Mutations in a nanobody designed against toxin RelG

The starting design was a 118-residue nanobody (VHH) that sat against toxin RelG with all three CDR loops, covering a stretch of strands and an adjoining loop. Every structure described here was computer-generated, and every effect on binding was predicted from those models rather than measured.

Target sequence: MKYSLKISKKTNKTLSKIDKPTRNILLKWLYNNVHNSDNPRLHGKALQGELSNLWRYRVGKYRIIVEIQDDELVVLAIDVGIRGSIYKRK

Starting nanobody: QVQLVESGGGMVQPGGSLRLSCAASGFTSSILAMSWVRRAPGKGPEWVSTIFVPSGRTNYADSVKGRFTISRDNAKNTLYLQMNSLKPEDTALYYCAAFTADTESYHWGQGTQVTVSS

Computed backbone of the complex, before any changes:
């Protein structure tokens, strides 16, 4: 069974603001590693907690957050951003 | 300043219904998911339900499937939990939580009490 990659409207807008060479690297990575994949969880890491269907990929200094929809065989890219060190504050 | 404010809790007899609300304000980062988590007296936290914000898809704990419905008003940034066929074991402090992309972590409300008893 193969998953289809889809990109949310908001994520497409974010990608359009990234310089074209970098955007192409990010899209090529998703296409090569996620689209038509049997295992969208082969790369990346589950996000913490009961949100097991939220998954994160890292591509260079960027991270891509997806929602994996196993019943529809869809990986929906929902956020793209530069991955930095996250200092947790309470 | 990020804020989640729950409301709609109260006392109800077994078999009754309640509708919880959670108003989200002050968020500058994308909310990717919102959840309800409950804490019964003397017990640890128990996940109840999640809604994924971009897709609108929902998941439920087995203990509440068919009785509870999570929903969200995207325009108002308000999360809801419709609770039907309430049982004494549903008695708990119900928390709203929001998962944000930038922090990759939850923000929590202070909770609203639901008490189901004869």
């Amino acid at each position: 069974m193969k998953y289809s990659l889809k990109i949310s409207k908001k994520t497409n807008k974010t990608l359009s603001k990234i310089d074209k060479p970098t955007r192409n690297i990010l899209l090529k990575w998703l296409y090569n590693n996620v689209h038509n994949s049997d295992n969208p969880r082969l790369h990346g890491k589950a996000l913490q907690g009961e949100l097991s269907n939220l998954w994160r990929y890292r591509v260079g200094k960027y991270r891509i957050i997806v929602e994996i929809q196993d019943d529809e065989l869809v990986v929906l890219a929902i956020d793209v951003g530069i991955r930095g060190s996250i200092y947790k504050r309470k | 300043q990020v804020q989640l404010v729950e409301s709609g809790g109260g006392m109800v007899q077994p078999g009754g219904s309640l509708r919880l609300s959670c108003a989200a304000s002050g968020f500058t980062s994308s909310i990717l998911a919102m959840s309800w988590v409950r804490r019964a007296p003397g017990k640890g936290p128990e996940w109840v339900s999640t809604i994924f914000v971009p897709s609108g898809r929902t998941n439920y704990a087995d203990s509440v499937k068919g009785r509870f419905t999570i929903s969200r008003d995207n325009a108002k940034n308000t999360l809801y939990l419709q609770m039907n066929s309430l049982k004494p074991e549903d008695t708990a402090l119900y928390y709203c939580a929001a998962f944000t992309a930038d922090t990759e972590s939850y923000h929590w409300g202070q909770g609203t009490q639901v008490t189901v008893s004869s």

Numbering runs sequentially along each chain, not by an antibody scheme. The nanobody's A33, T50, F99 and Y106 surrounded target L51, while its F52 and F99 met target L54 and its L32 lay on target I65 and I78. Charged pairs flanked this hydrophobic centre: nanobody R57 with target E67 and D71, and nanobody E104 with target R56 and R63. Each candidate was made from the baseline, meaning the best design so far, and compared with it.

F27→S + Y106→F was predicted to be inconsequential. Position 27 in CDR1 had no lasting contact with RelG as either residue. In CDR3, the ring at 106 lost its hydroxyl and shifted from target L51 to Q48, perhaps trading one contact for another of similar worth. The starting design remained the baseline.

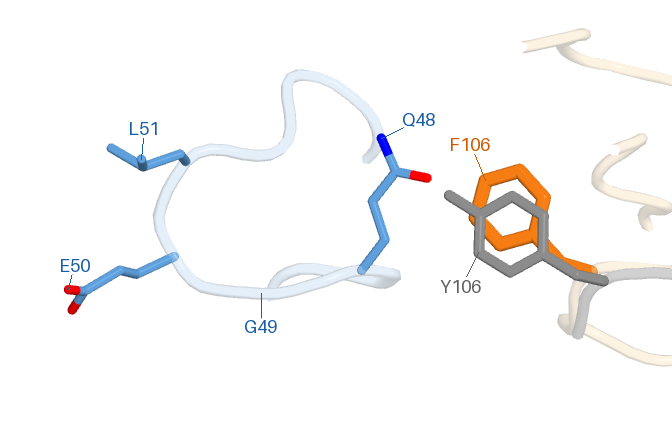
Y106→F near target Q48 and L51, with the old side chain gray, the new one orange and target residues blue. The close-ups each come from a single predicted structure, whose polar contacts are dashed; the text follows the consensus of the predictions, so the two can differ.

For P54→E + Y106→F, the computed verdict was stabilizing for binding. In CDR2, E54 kept the proline's contact with target I78 and also reached target K10, where an acid plausibly suited the lysine's positive charge. F106 rested on target L51 as the tyrosine had. Neither mutation was tested alone, and both entered the baseline.

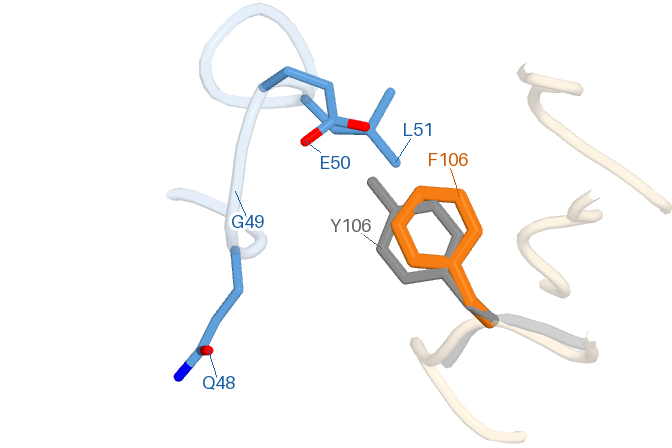
Y106→F beside target Q48, G49, E50 and L51.

L32→W + A101→F left the nanobody a much weaker predicted binder and was dropped. W32 retained target I65 and I78, spread onto L47 and L54, and hydrogen-bonded to D79. Position 101 moved from target D79 to I65. Both large rings thus leaned on the same isoleucine, so crowding may have outweighed the added contacts.

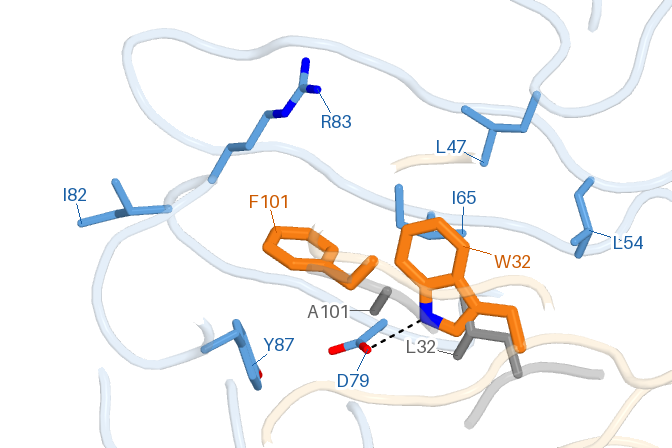
L32→W + A101→F among target L47, L54, I65 and D79.

With S30→D + F52→T + F99→R, predicted binding suffered badly, and no reliable pose emerged. In the baseline, S30 had hydrogen-bonded to target K10, and both phenylalanines had covered target L51 and L54. Putting a small polar residue and a charged one over those leucines probably undermined the hydrophobic centre. The baseline stood.

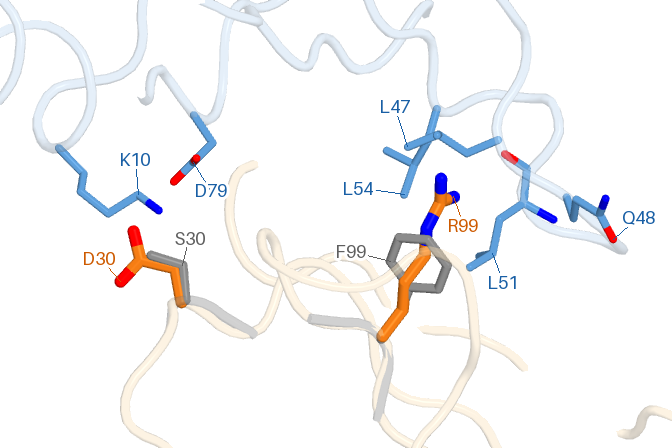
F99→R + S30→D overlaid on the baseline pose, near target K10, L47, L51 and L54.

S29→Y + M34→F + F52→Y made little difference to predicted binding and was not kept. Y29 found a new contact with target I86, while position 34 stayed out of the interface. Y52 held the phenylalanine's contacts with target L51, L54 and E67 but lost N53, suggesting that the hydroxyl fitted without finding a partner.

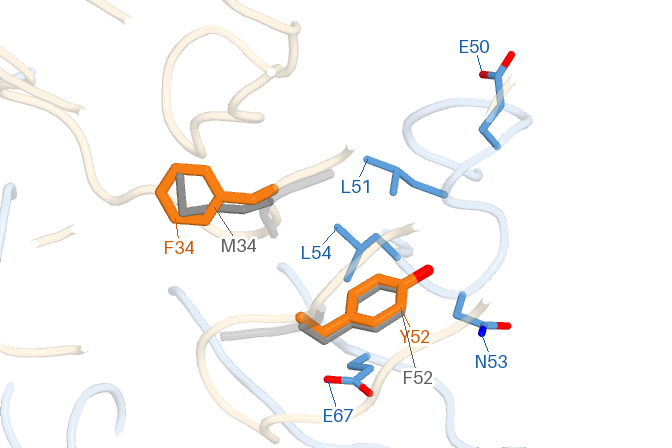
F52→Y + M34→F with target L51, N53, L54 and E67.

L32→M + A33→L + R57→Q was modelled as strongly destabilizing for binding and was discarded. The nanobody could not be placed with confidence, leaving only the old contacts as a guide. Glutamine lacked the charge behind R57's salt bridges to target E67 and D71. The other mutations may have disturbed L32's fit on target I65 and I78 or overfilled A33's space beside target L51.

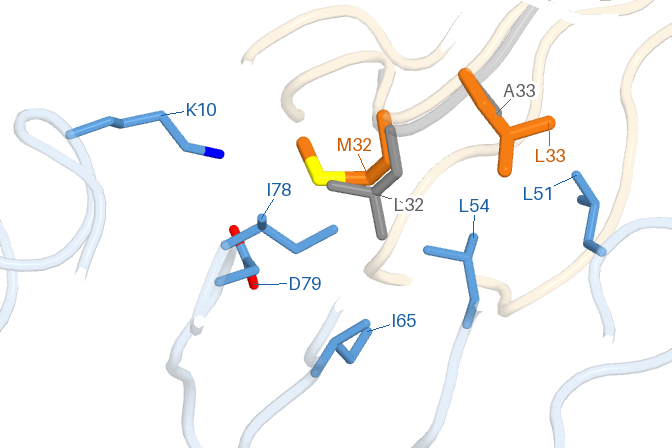
L32→M + A33→L overlaid on the baseline pose, near target L51, L54, I65 and I78.

S30→T + F52→Y + E54→A gave about as good a predicted binder, so the baseline stayed. T30 kept the hydrogen bond to target K10 and added one to D79, and Y52 touched the same residues as F52. A54 still met target I78 but no longer reached K10. The gain at 30 may have offset the loss at 54.

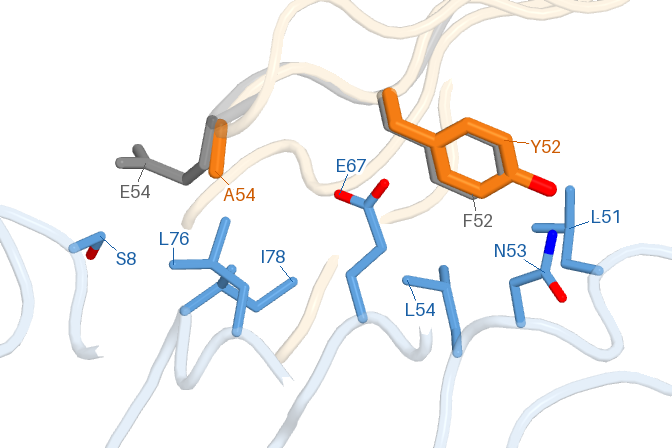
F52→Y + E54→A with target L51, L54, E67 and I78.

With S30→K + A33→W + T50→R, expected binding fell sharply, and the candidate was set aside. No trustworthy pose was found. The small A33 and T50 had both sat against target L51, where there was probably no room for tryptophan and arginine. K30 also put a positive charge where serine had hydrogen-bonded to target K10, which may have caused repulsion.

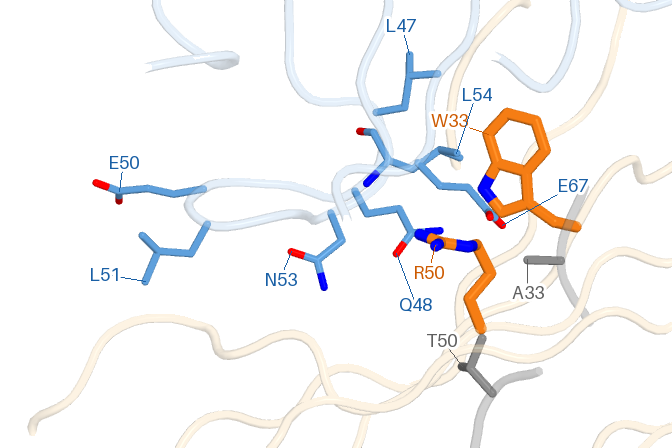
A33→W + T50→R overlaid on the baseline pose, near target E50, L51 and L54.

M34→F + F52→Y + V53→T was predicted to be beneficial, and all three joined the baseline. Y52 moved from target L51 to S52 and hydrogen-bonded to the backbone of target N53. The nanobody's S35 and T50 also gained hydrogen bonds to the backbone of target L51. Neither 34 nor 53 contacted RelG before or after. Since the first two mutations had been neutral alongside S29→Y, T53 may have helped indirectly to seat the target loop, or Y29 may have masked a gain.

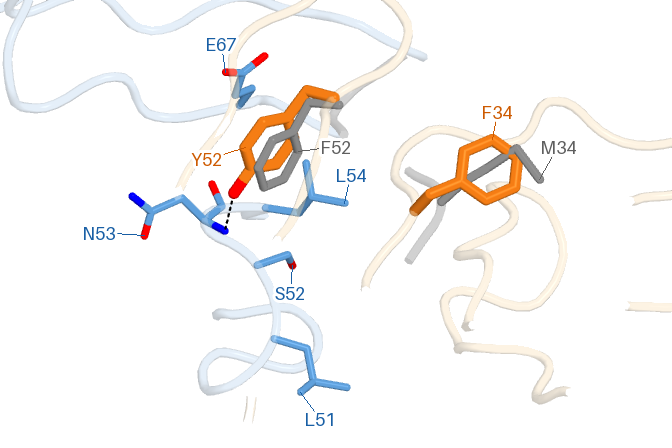
F52→Y + M34→F with target L51, S52, N53, L54 and E67.

For A33→V + S35→N + Y52→L, the computed verdict was strongly destabilizing, and the baseline held. V33 pressed more firmly on target L54, and L52 kept target L54 and E67 but lost S52 and the bond to N53. Nanobody positions 35 and 50 both lost their bonds to the backbone of target L51. Extra packing apparently could not replace that grip on the loop.

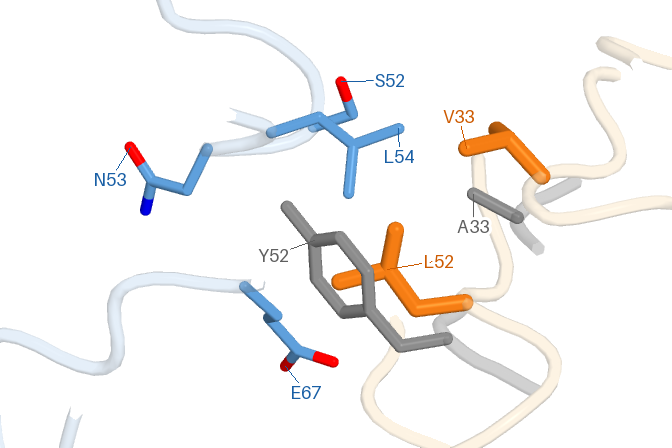
Y52→L + A33→V beside target S52, N53, L54 and E67.

Y52→G + D102→H + F106→L made a far weaker predicted binder and was rejected. Glycine gave up the tyrosine's hold on target S52, N53 and L54, while L106 kept target Q48 but lost L51. Position 102 only grazed RelG as either residue. The salt bridges from E54 to target K10 and from R57 to target E67 also disappeared, suggesting that CDR2 had loosened.

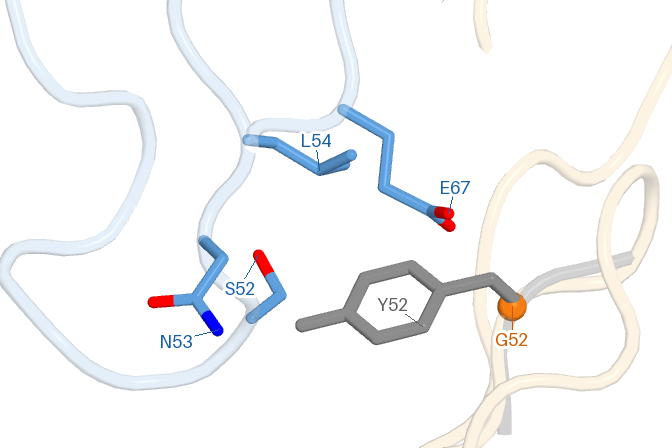
Y52→G near target S52, N53, L54 and E67.

With R57→Y + F99→L, modelled binding suffered heavily, so the baseline remained. Y57 still lay on target Q69 but could not form salt bridges with E67 and D71, probably a major cost. L99 retained target Q48 and L54 and let go of L47. Elsewhere, E54 lost its salt bridge to target K10, and A101 its backbone bond to target R63.

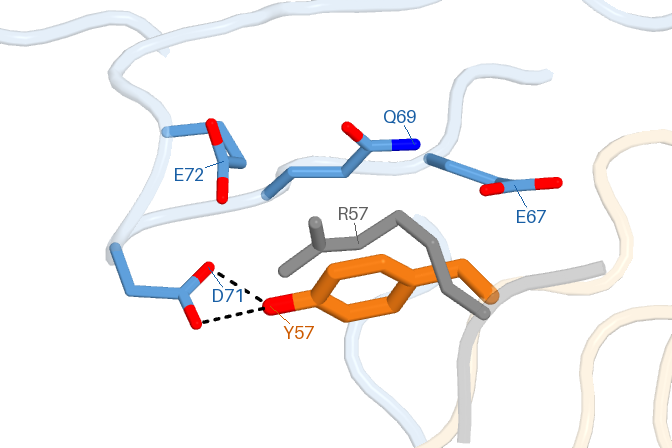
R57→Y facing target E67, Q69, D71 and E72.

Y52→R + T103→S + F106→R was computed to be highly detrimental and was dropped. Both arginines turned to target E50, R52 bonding to its backbone and R106 forming a salt bridge. In exchange, 52 lost target S52 and N53, and 106 lost target Q48 and L51. Position 103 stayed clear of RelG. The new polar links seemed a poor trade for aromatic packing on this loop.

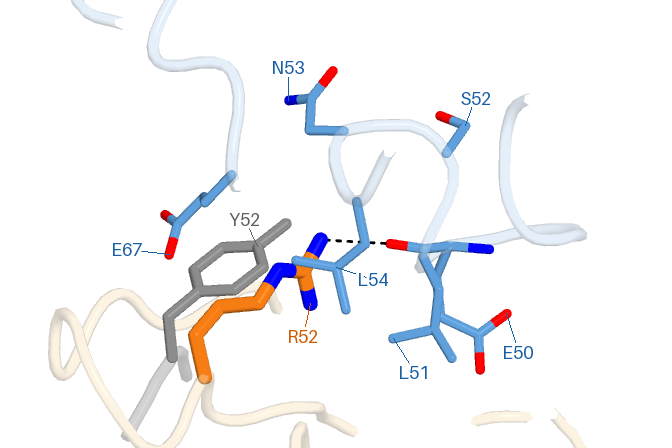
Y52→R among target E50, L51, S52, N53 and L54.

Y52→L + A101→S + F106→L was predicted to destabilize binding and was not kept. S101 reproduced alanine's backbone bond to target R63 and its contact with D79, making the leucines the likelier cause. L52 again lost target S52 and N53, L106 lost target L51, and the bonds from nanobody S35 and T50 to that loop vanished.

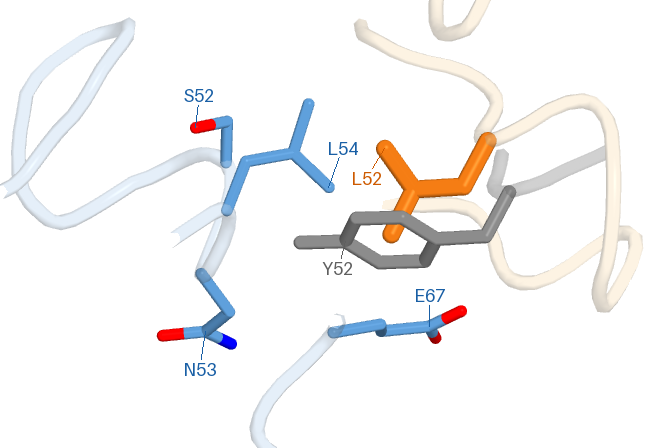
Y52→L with target S52, N53, L54 and E67.

F99→L + S105→Y left an about equally good predicted binder, and the baseline was unchanged. L99 gave up target Q48 but kept L47 and L54, so leucine appeared sufficient for that hydrophobic patch. This also pointed to R57→Y as the main cost in the earlier pairing. Y105 merely brushed target Q48, where serine had made no lasting contact.

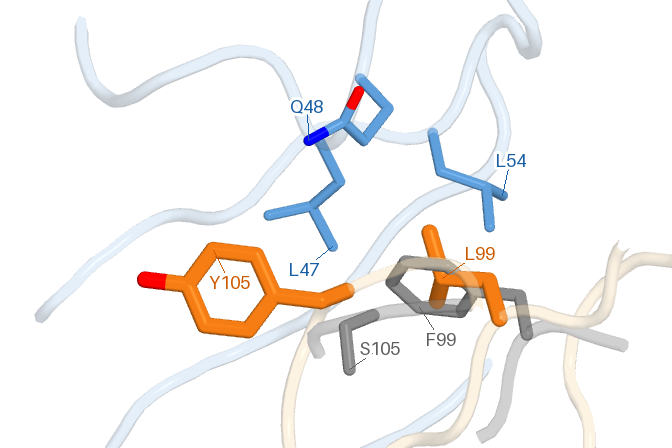
F99→L + S105→Y near target L47, Q48 and L54.

With F27→S + F99→L + S105→Y, predicted binding improved, and all three entered the baseline. L99 again kept target L47 and L54, and as in the previous candidate, nanobody V37 reached target L51 and F106 reached target S52. Positions 27 and 105 had no lasting contact before or after, and S30 lost its bond to target K10. Only F27→S separated the two candidates, yet it had been neutral alongside Y106→F. The contacts did not explain the gain.

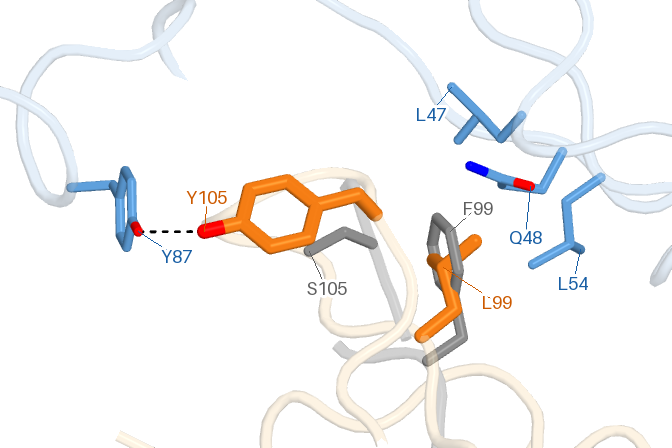
F99→L + S105→Y near target L47, Q48, L54 and Y87.

L32→W + Y52→H + S55→Y was modelled as highly detrimental and was discarded, with no dependable pose. L32 had fitted target I65 and I78, Y52 had held the target loop, and S55 had hydrogen-bonded to target E67. Larger rings at 32 and 55 may have crowded the interface, while the shorter histidine may have fallen short of target N53.

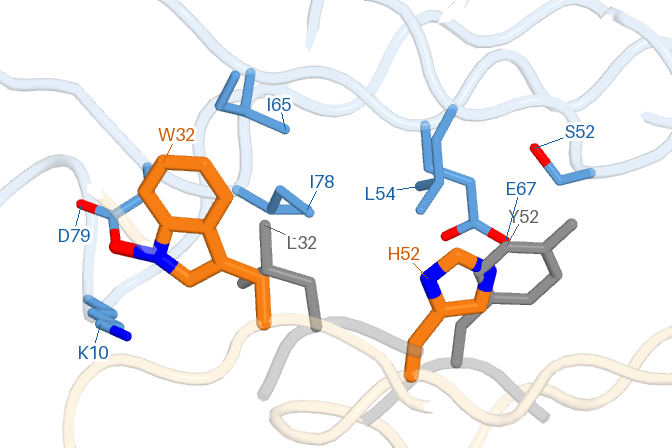
L32→W + Y52→H among target S52, L54, I65, E67 and I78.

For T103→F + E104→W, the predicted verdict was strongly destabilizing, and the baseline stood. F103 lost the contact threonine had made with target Y87. W104 lay against target L47 and R56 and made a backbone bond to Q48, but the salt bridges to target R56 and R63 were gone. Leaving those arginines without an acidic partner probably outweighed the new contacts.

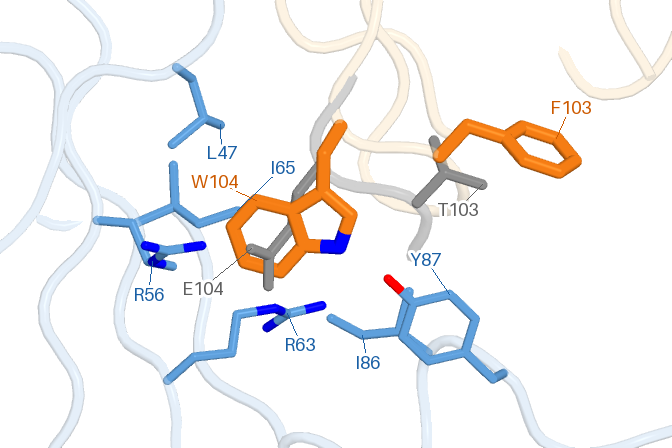
E104→W + T103→F beside target L47, R56, R63 and Y87.

Y105→I + F106→L left the nanobody a weaker predicted binder and was not adopted. Position 105 went from no lasting contact to skimming target Q48. L106 kept target Q48 and L51 but lost S52, suggesting again that leucine covered less of this loop than a ring did.

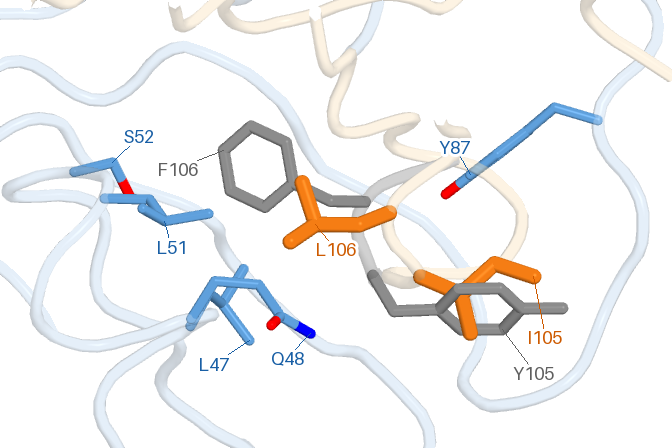
F106→L + Y105→I near target Q48, L51 and S52.

The best design overall combined F27→S + M34→F + F52→Y + V53→T + P54→E + F99→L + S105→Y + Y106→F. It was predicted to bind far better than the start, with a confidently modelled interface.

Final nanobody: QVQLVESGGGMVQPGGSLRLSCAASGSTSSILAFSWVRRAPGKGPEWVSTIYTESGRTNYADSVKGRFTISRDNAKNTLYLQMNSLKPEDTALYYCAALTADTEYFHWGQGTQVTVSS

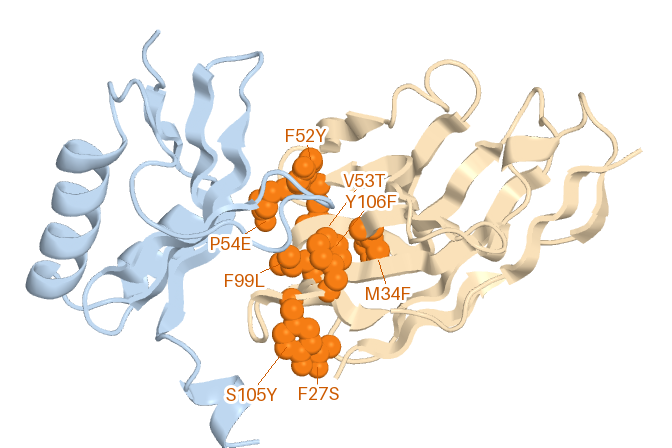
The final complex, with RelG pale blue, the nanobody pale orange and side chains that differ from the start as orange spheres.

The predictions favored a close hold on the RelG loop around L51. On the nanobody, this meant tyrosine at 52 to pack and bond to the backbone of target N53, an aromatic ring at 106, and small hydroxyl residues at 35 and 50 to bond to the backbone of target L51. Framework residues V37, W47 and W108 enclosed that leucine. Nearby, leucine at 32 suited target I65 and I78, and either leucine or phenylalanine at 99 suited target L47 and L54.

Around this centre, the models favored complementary charges: arginine at 57 for target E67 and D71, glutamate at 104 for target R56 and R63, and, less decisively, glutamate at 54 for target K10. They disfavored added bulk at 32, 33 and 101, arginine in the hydrophobic centre, non-aromatic residues at 52 or 106, and loss of charge at 57 or 104. Because every candidate carried several mutations, these preferences remained inferences from combinations.